# Nanobody variants against cyclic pyranopterin monophosphate synthase

The nanobody covers a two-part surface of its target, cyclic pyranopterin monophosphate synthase: a largely nonpolar helix face, and a neighboring strand that offers backbone hydrogen bonds and an acidic side chain. Nothing here has been measured; all structures and effects on binding are computed predictions.

Target sequence: MLSHIDENGMPGMVDVGGKNVTTRSATAVSSVILPAEVMEALSDGEIHTAKGPVIQTAIIAGTMGAKQTSSLIPLCHPIPINGIDFSVKFTEPDRLEIFCTVSARHVTGVEMEALTGASVAALTVYDMCKAVSKGIVIAETRLVEKHGGKSDYVAP

Starting nanobody: QVQLVESGGGMVQPGGSLRLSCAASGFTVGDDAMSWVRRAPGKGPEWVSTIKPGDGETSYADSVKGRFTISRDNAKNTLYLQMNSLKPEDTALYYCARIDHRPGLTYRIHWGQGTQVTVSS

Backbone model:
Amino acid sequence: MLSHIDENGMPGMVDVGGKNVTTRSATAVSSVILPAEVMEALSDGEIHTAKGPVIQTAIIAGTMGAKQTSSLIPLCHPIPINGIDFSVKFTEPDRLEIFCTVSARHVTGVEMEALTGASVAALTVYDMCKAVSKGIVIAETRLVEKHGGKSDYVAP
Amino acid sequence: QVQLVESGGGMVQPGGSLRLSCAASGFTVGDDAMSWVRRAPGKGPEWVSTIKPGDGETSYADSVKGRFTISRDNAKNTLYLQMNSLKPEDTALYYCARIDHRPGLTYRIHWGQGTQVTVSS
Repeated sequence: MLSHIDENGMPGMVDVGGKNVTTRSATAVSSVILPAEVMEALSDGEIHTAKGPVIQTAIIAGTMGAKQTSSLIPLCHPIPINGIDFSVKFTEPDRLEIFCTVSARHVTGVEMEALTGASVAALTVYDMCKAVSKGIVIAETRLVEKHGGKSDYVAP
Repeated sequence: QVQLVESGGGMVQPGGSLRLSCAASGFTVGDDAMSWVRRAPGKGPEWVSTIKPGDGETSYADSVKGRFTISRDNAKNTLYLQMNSLKPEDTALYYCARIDHRPGLTYRIHWGQGTQVTVSS
């Protein structure tokens, strides 16, 4: 039930800069090309290195990064984030795709938080694997989808 | 709701010991991978240690091996970090992190506000 029903039973809007508070989500992906030496350490969705578990560490770092987006991107203001989810896919022959989904109840979207989370996770993969190979490439970071604003976006 | 509350931080001299605790609610601590992560002033997060769900296999960053011990008490739903032989470079805000494996090969990280450890003369 909406929390914005007035005493007369009518829906009321939250007057925050002319926008409604809604549940907003965004998913971004960062693609990392991993040379064969790195891919050889892959087992059950985790890359094991002398520095520890790569995917686990990247997800931790990405979560912190997404929460710090307003500290890194000057025109972004802080958003109280409800959730940050990561998904990873290994795509032949040598690609790691790191998806970061951010959700919040707010008047603005969370696409910058999702982009930041995915980017920081990719940088962490690079950092943890660079002793194994210098051939790691962060190929792209892009928005995959967003929901809960005036219109949704889903990348082709 | 998932909550993680870290405690046990404080000031200690080099060579001293501290035991950090992380009280968890809203989930069972033995069912997920649990980690300690630290953030020194002006630096990004550094992974410290992880304990796996189930069998409880542990792993440690090289900088803390032999000095720190991660453990959990499933009956109290609490994660611990025993820190011995502390060094000034161990000074940081220490977070307990839950790595929640969600359906669809999705992961969510939950953590609390952290507890400050300061190692100085």

Numbering runs sequentially along each chain and follows no antibody scheme. The target helix carries Gln56, Ile59, Ile60, Thr63 and Met64, and the strand carries Asp85, Phe86 and Ser87. The binder's framework residues Val37, Pro45, Tyr95 and Trp111 rest on the helix, while its CDR3 loop reaches both helix and strand. Every edit is made in the binder, on the current lead, which at first is the starting nanobody.

1. Assuming the binder acquires Tyr107→Ile and Ile109→Leu, the complex is predicted to be about as stable as before. Both positions lie in CDR3. Ile107 keeps the tyrosine's contact with target Ile59 and its backbone hydrogen bond to target Phe86, while Leu109 adds target Ile60 to the existing contacts with Ile59 and Thr63. The extra contact brings no net gain, and the lead stands.

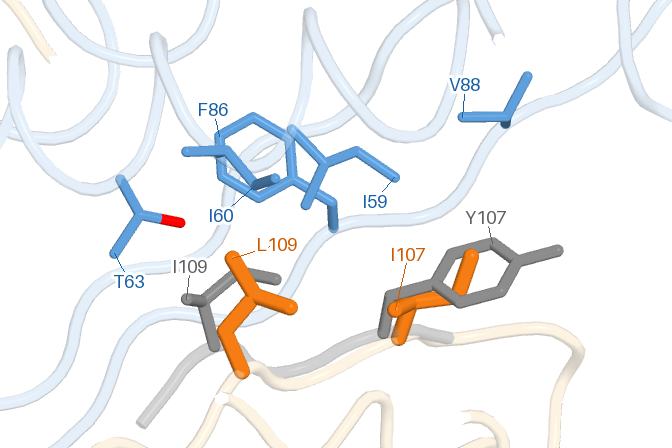
Tyr107→Ile and Ile109→Leu near target Ile59, Ile60, Thr63 and Phe86, with old side chains gray, new ones orange and target residues blue. Dashes in these pictures mark polar contacts in a single prediction; the text follows the consensus of the predictions, so the two can differ.

2. The prediction is that Ser35→Met with Tyr107→Asn greatly weakens binding. In the lead, Ser35 of CDR1 hydrogen-bonds to target Gln56, and Tyr107 lies against target Ile59. The variant cannot be placed reliably, so its contacts are unknown. Losing the small hydroxyl, the nonpolar ring or both could be responsible.

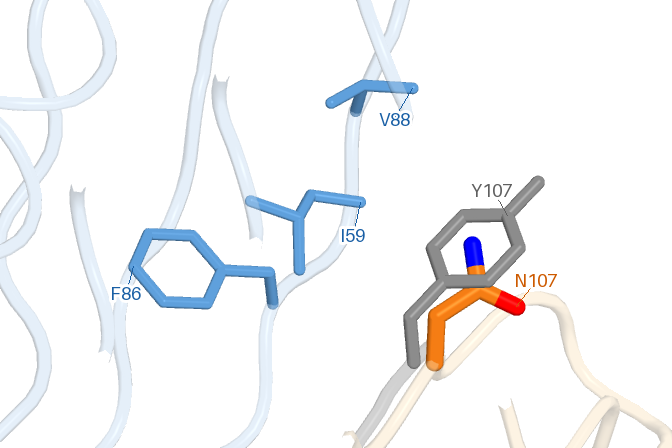
Tyr107→Asn near target Ile59, Phe86 and Val88.

3. The modelled interaction of the Ile99→Leu, Ile109→Arg variant loses much strength against the current lead. Ile99 of CDR3 normally touches target Gln56, and Ile109 meets target Ile59 and Thr63. No dependable arrangement emerges for the variant. A charge on that largely nonpolar patch is a plausible cause, although the edit at 99 may contribute.

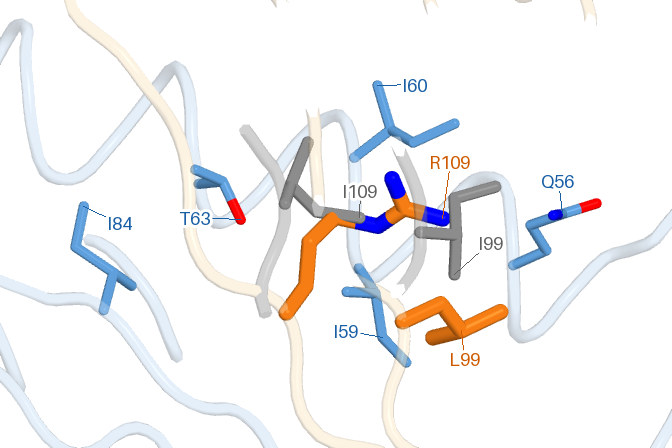
Ile99→Leu and Ile109→Arg near target Gln56, Ile59, Ile60 and Thr63.

4. The binder with Leu105→Asn and Ile109→Thr roughly matches the current lead in predicted binding. Leu105 of CDR3 only grazes the strand, whereas Asn105 touches target Val88 and hydrogen-bonds to its backbone. Thr109 trades nonpolar packing for a hydrogen bond to target Thr63, and binder Ile99 gains contact with target Ile60. Gains and losses may cancel, and neither edit is kept.

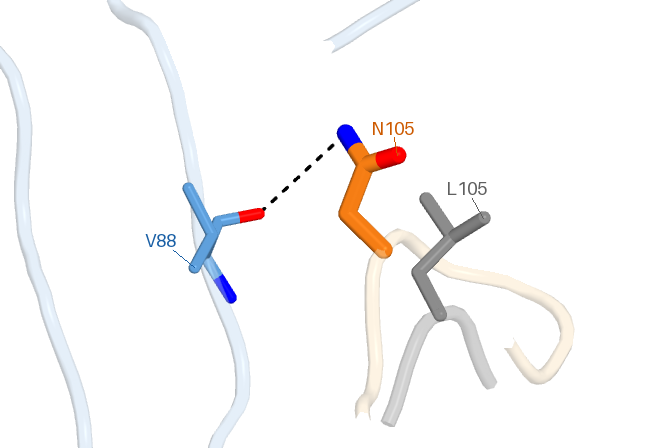
Leu105→Asn beside target Val88.

5. Given Arg108→Leu, the variant is expected to fall far short of the current lead in binding the target. Arg108, in CDR3, lies against target Asp85 and forms a salt bridge with it. The variant has no trustworthy placement, but leucine cannot pair with a carboxylate, so this single edit suggests that the charge pair matters.

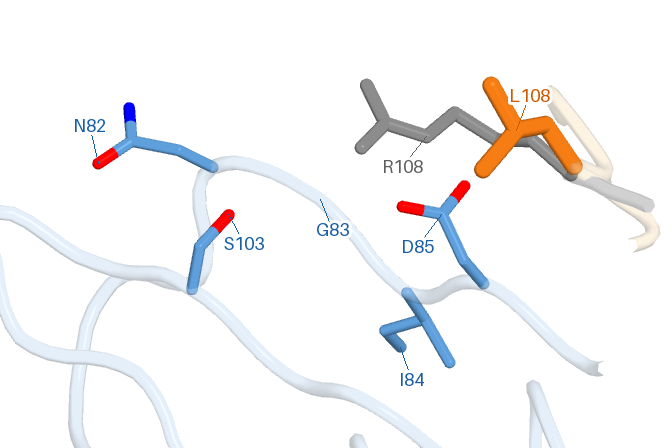
Arg108→Leu near target Asn82, Gly83 and Asp85, with the variant laid onto the earlier design's pose.

6. Assuming the binder acquires Tyr107→Ile alone, the complex is predicted to be far more stable, and this design becomes the current lead. Both residues touch target Ile59 and pair with the backbone of target Phe86, so those contacts do not explain the gain. Perhaps β-branched isoleucine favors the extended backbone needed for strand pairing. Comparison with design 1 suggests that Leu109 cancels the benefit there.

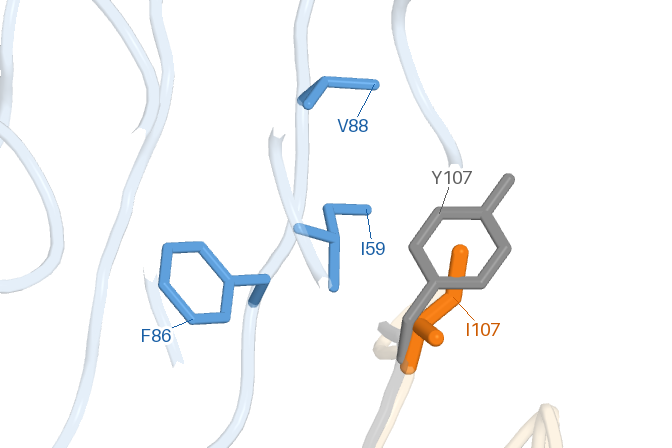
Tyr107→Ile near target Ile59, Phe86 and Val88.

7. The expectation is that Leu105→Gly with Ile109→Leu weakens binding. Position 105 only brushes the strand with either residue. In the lead, Ile109 now reaches target Ile59, Ile60 and Thr63, and leucine loses Thr63. Altered helix packing or a more flexible loop could account for the decline.

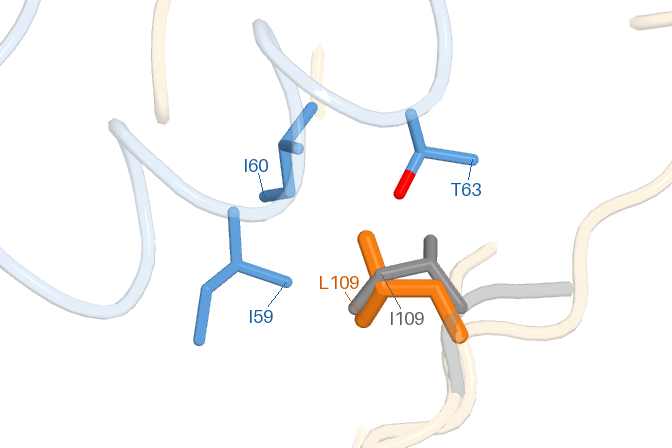
Ile109→Leu near target Ile59, Ile60 and Thr63.

8. The computed interaction of the Ile99→Trp, Thr106→Ile variant gains strength over the current lead, and both edits carry forward. The broad indole keeps target Gln56 and Ile60 and adds Ile59, while Ile106 settles against target Asp85, which threonine hardly reaches. Binder Pro45 and Trp47 gain target Ile60, and Leu105 gains a backbone hydrogen bond to target Ser87. In exchange, binder Ser35, Pro45 and Ile109 lose target Gln56, Ala61 and Thr63, respectively. Fuller burial of the helix isoleucines probably helps, though neither edit is isolated.

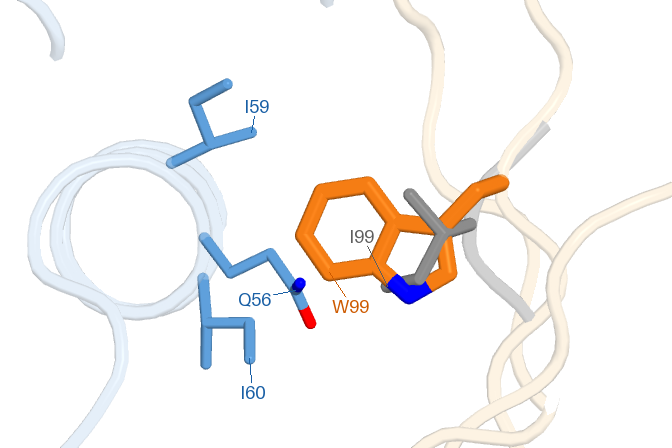
Ile99→Trp near target Gln56, Ile59 and Ile60.

9. The binder with Leu105→Asn and Ile106→Thr is predicted to outbind the current lead, and replaces it. Asn105 keeps the backbone hydrogen bond to target Ser87, and the restored Thr106 gives up packing against target Asp85. Binder Arg108 gains target Gly83, while Ile107 loses target Ile59. These contacts do not clearly explain the improvement; polar side chains may suit a partly exposed stretch of loop.

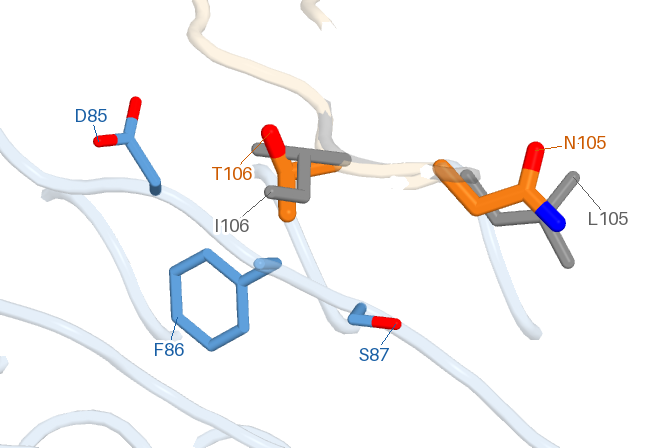
Leu105→Asn and Ile106→Thr along target Asp85, Phe86 and Ser87.

10. Given Asn105→Tyr and Ile107→Thr, the variant is expected to fall short of the current lead. Tyr105 loses the hydrogen bond to target Ser87 and makes little contact in return. Thr107 preserves backbone pairing with target Phe86 but is more polar than isoleucine. Either edit could carry the cost.

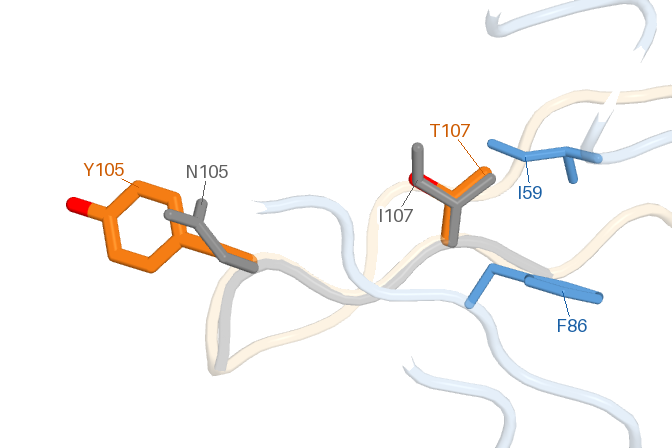
Asn105→Tyr and Ile107→Thr with target Ile59 and Phe86.

11. Assuming the binder acquires Trp99→Gln and Arg102→Ala, the modelled complex is far less stable. Gln99 hydrogen-bonds to target Gln56 but abandons Ile59 and Ile60, and Ala102 removes a second CDR3 salt bridge to target Asp85. Binder Trp47 and Arg108 also lose some packing. Renewed contacts of binder Ser35 with target Gln56, and Ile107 with target Ile59, apparently cannot offset losses on both helix and strand.

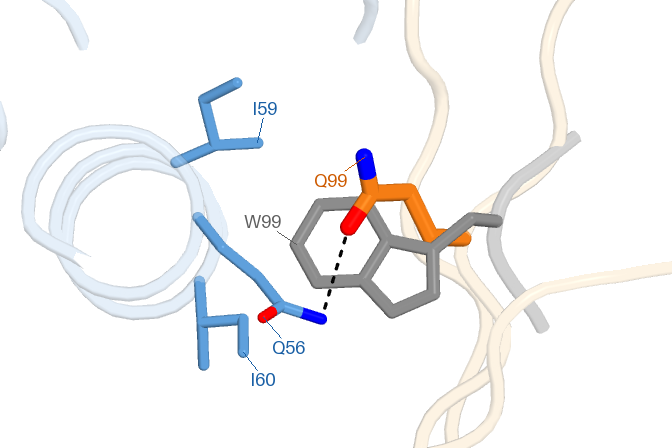
Trp99→Gln near target Gln56, Ile59 and Ile60.

12. The prediction is that Arg108→Leu, made on the current lead, greatly weakens binding. Leucine scarcely reaches the strand, giving up arginine's packing against target Gly83 and Asp85 along with its salt bridge. The bridge from binder Arg102 disappears too, suggesting that Arg108 helps hold the loop against Asp85.

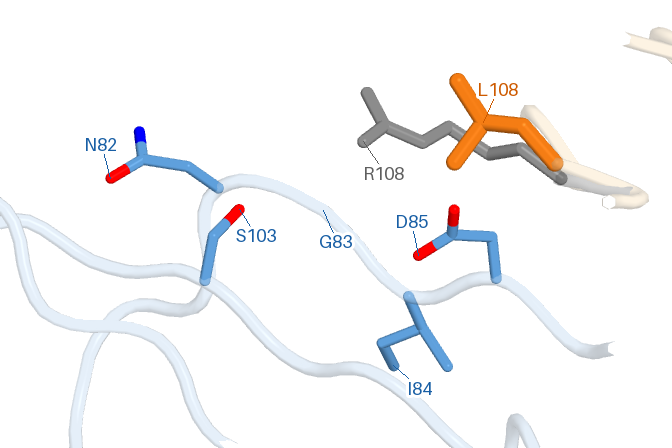
Arg108→Leu near target Gly83, Ile84 and Asp85.

13. The modelled interaction of the Thr28→Ile, Asn105→Gly variant keeps about the strength of the current lead, which stays in place. Position 28, in CDR1, makes no lasting target contact with either residue. Gly105 loses the hydrogen bond to target Ser87, so that bond appears dispensable here.

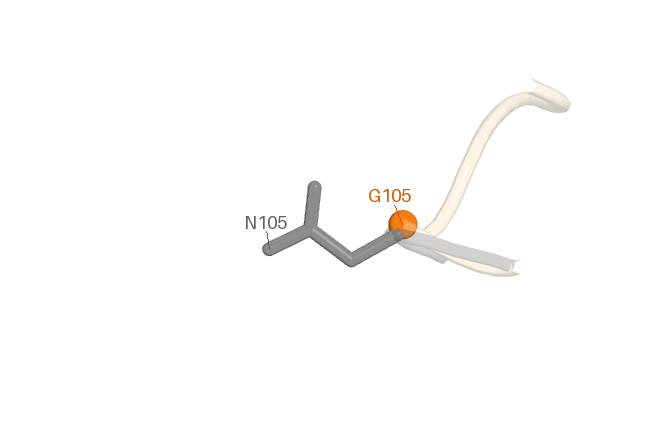
Asn105→Gly, with no target residue close enough to be drawn.

14. The binder with Trp99→Met and Arg108→Leu is predicted to underperform the current lead by a wide margin. The binder shifts on the target: Met99 retains only target Gln56, and Leu108 lies against target Ser87. Both salt bridges to target Asp85 vanish, as do binder Thr50's hydrogen bond to target Gln56 and Trp47's contact with target Ile60. Arg108→Leu is damaging by itself, so methionine's share is uncertain.

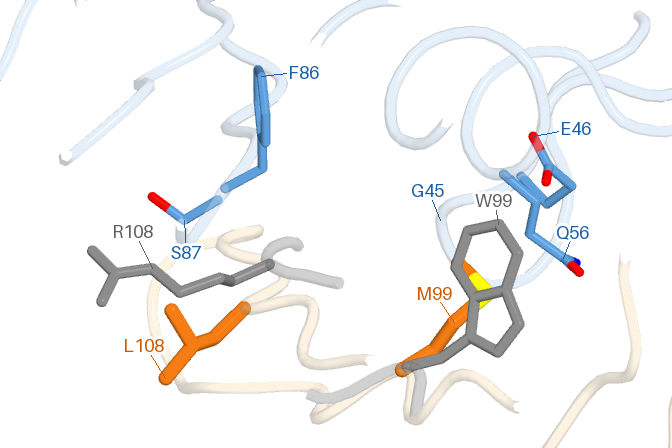
Trp99→Met and Arg108→Leu near target Gln56, Phe86 and Ser87, with the old binder laid onto the new pose.

15. Given Asn105→His and Arg108→Thr, the variant is expected to bind far more weakly than the current lead. His105 loses the bond to target Ser87, and Thr108 offers target Asp85 a neutral hydrogen bond in place of a salt bridge and packing. Since design 13 tolerates losing the Ser87 bond, the missing arginine is the likelier cause.

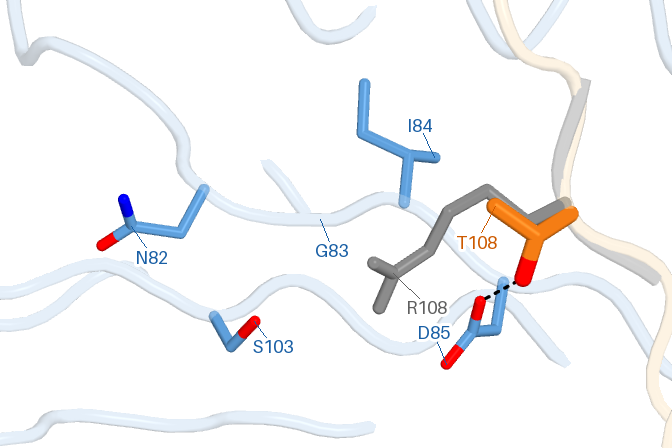
Arg108→Thr near target Gly83, Ile84 and Asp85.

16. Assuming the binder acquires Thr106→Ile and Ile109→Leu, the computed stability of the complex stays about the same. Ile106 gains packing against target Asp85, Leu109 adds target Thr63, and binder Ile107 regains target Ile59. However, binder Arg102 loses its salt bridge, which may offset the added packing. Neither edit is kept.

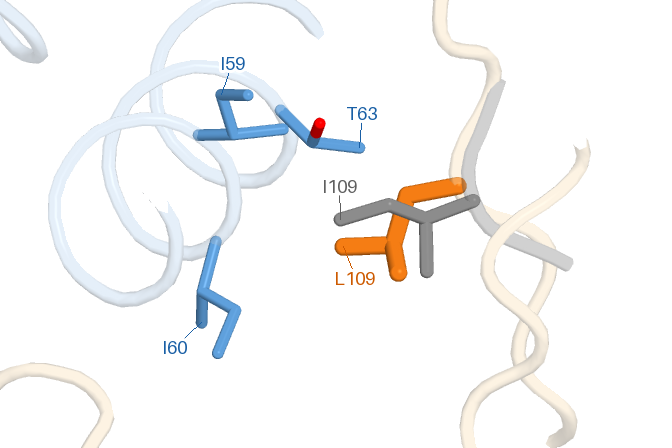
Ile109→Leu beside target Ile59, Ile60 and Thr63.

17. The expectation is that Arg102→Thr with Arg108→Leu sharply weakens binding. Thr102 has no persistent target contact, Leu108 only skims the strand, and binder Trp47 loses target Ile60. Target Asp85 is left without either arginine partner, which probably explains the drop.

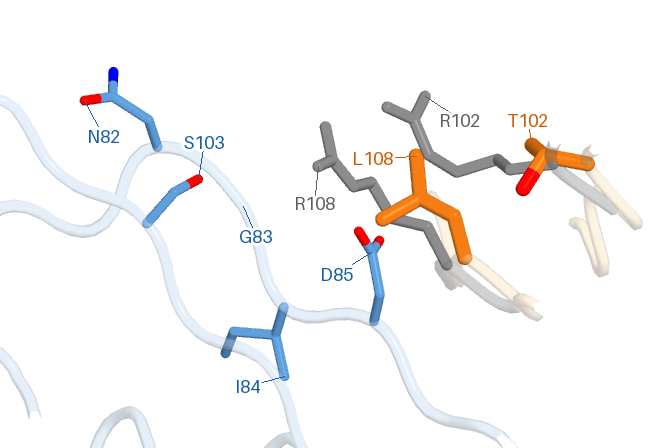
Arg102→Thr and Arg108→Leu near target Gly83, Ile84 and Asp85.

Design 9 ranks best overall. It differs from the start by Ile99→Trp, Leu105→Asn and Tyr107→Ile, and is predicted to bind far better, through a confidently modelled interface.

Final nanobody: QVQLVESGGGMVQPGGSLRLSCAASGFTVGDDAMSWVRRAPGKGPEWVSTIKPGDGETSYADSVKGRFTISRDNAKNTLYLQMNSLKPEDTALYYCARWDHRPGNTIRIHWGQGTQVTVSS

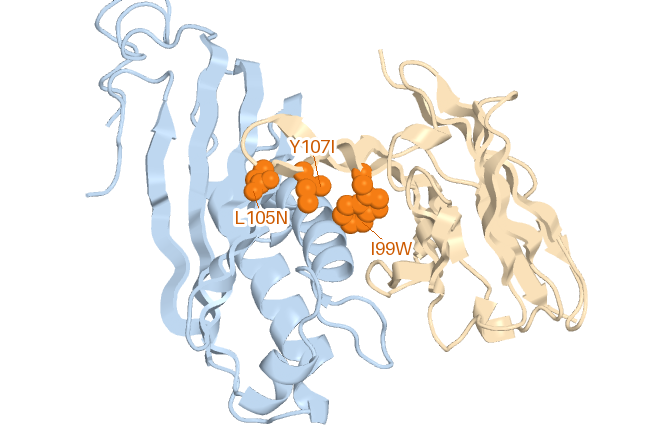
The whole final complex, with the target pale blue, the binder pale orange and side chains that differ from the start as orange spheres.

On the helix, the predictions favor broad nonpolar coverage. Binder Trp99 and Ile109 cover target Ile59 and Ile60, and framework Val37, Pro45, Trp47 and Trp111 gather around Ile60, with Pro45 and Trp111 also reaching target Met64. Binder Thr50 supplies a hydrogen bond to target Gln56.

On the strand, they favor isoleucine at binder position 107, its backbone paired with target Phe86, and arginine at 108, joined by Arg102 in pairing with target Asp85. Positions 107 and 108 have the firmest support, because single edits isolate them. Asn105 with Thr106 is the preferred pairing nearby, although glycine appears tolerated at 105.

Above all, the predictions argue against replacing Arg108 with a shorter, neutral residue. On the weaker evidence of paired edits, they also disfavor arginine at 109, polar residues at 107 and smaller substitutes for Trp99, while leucine at 109 offers no advantage and can be costly.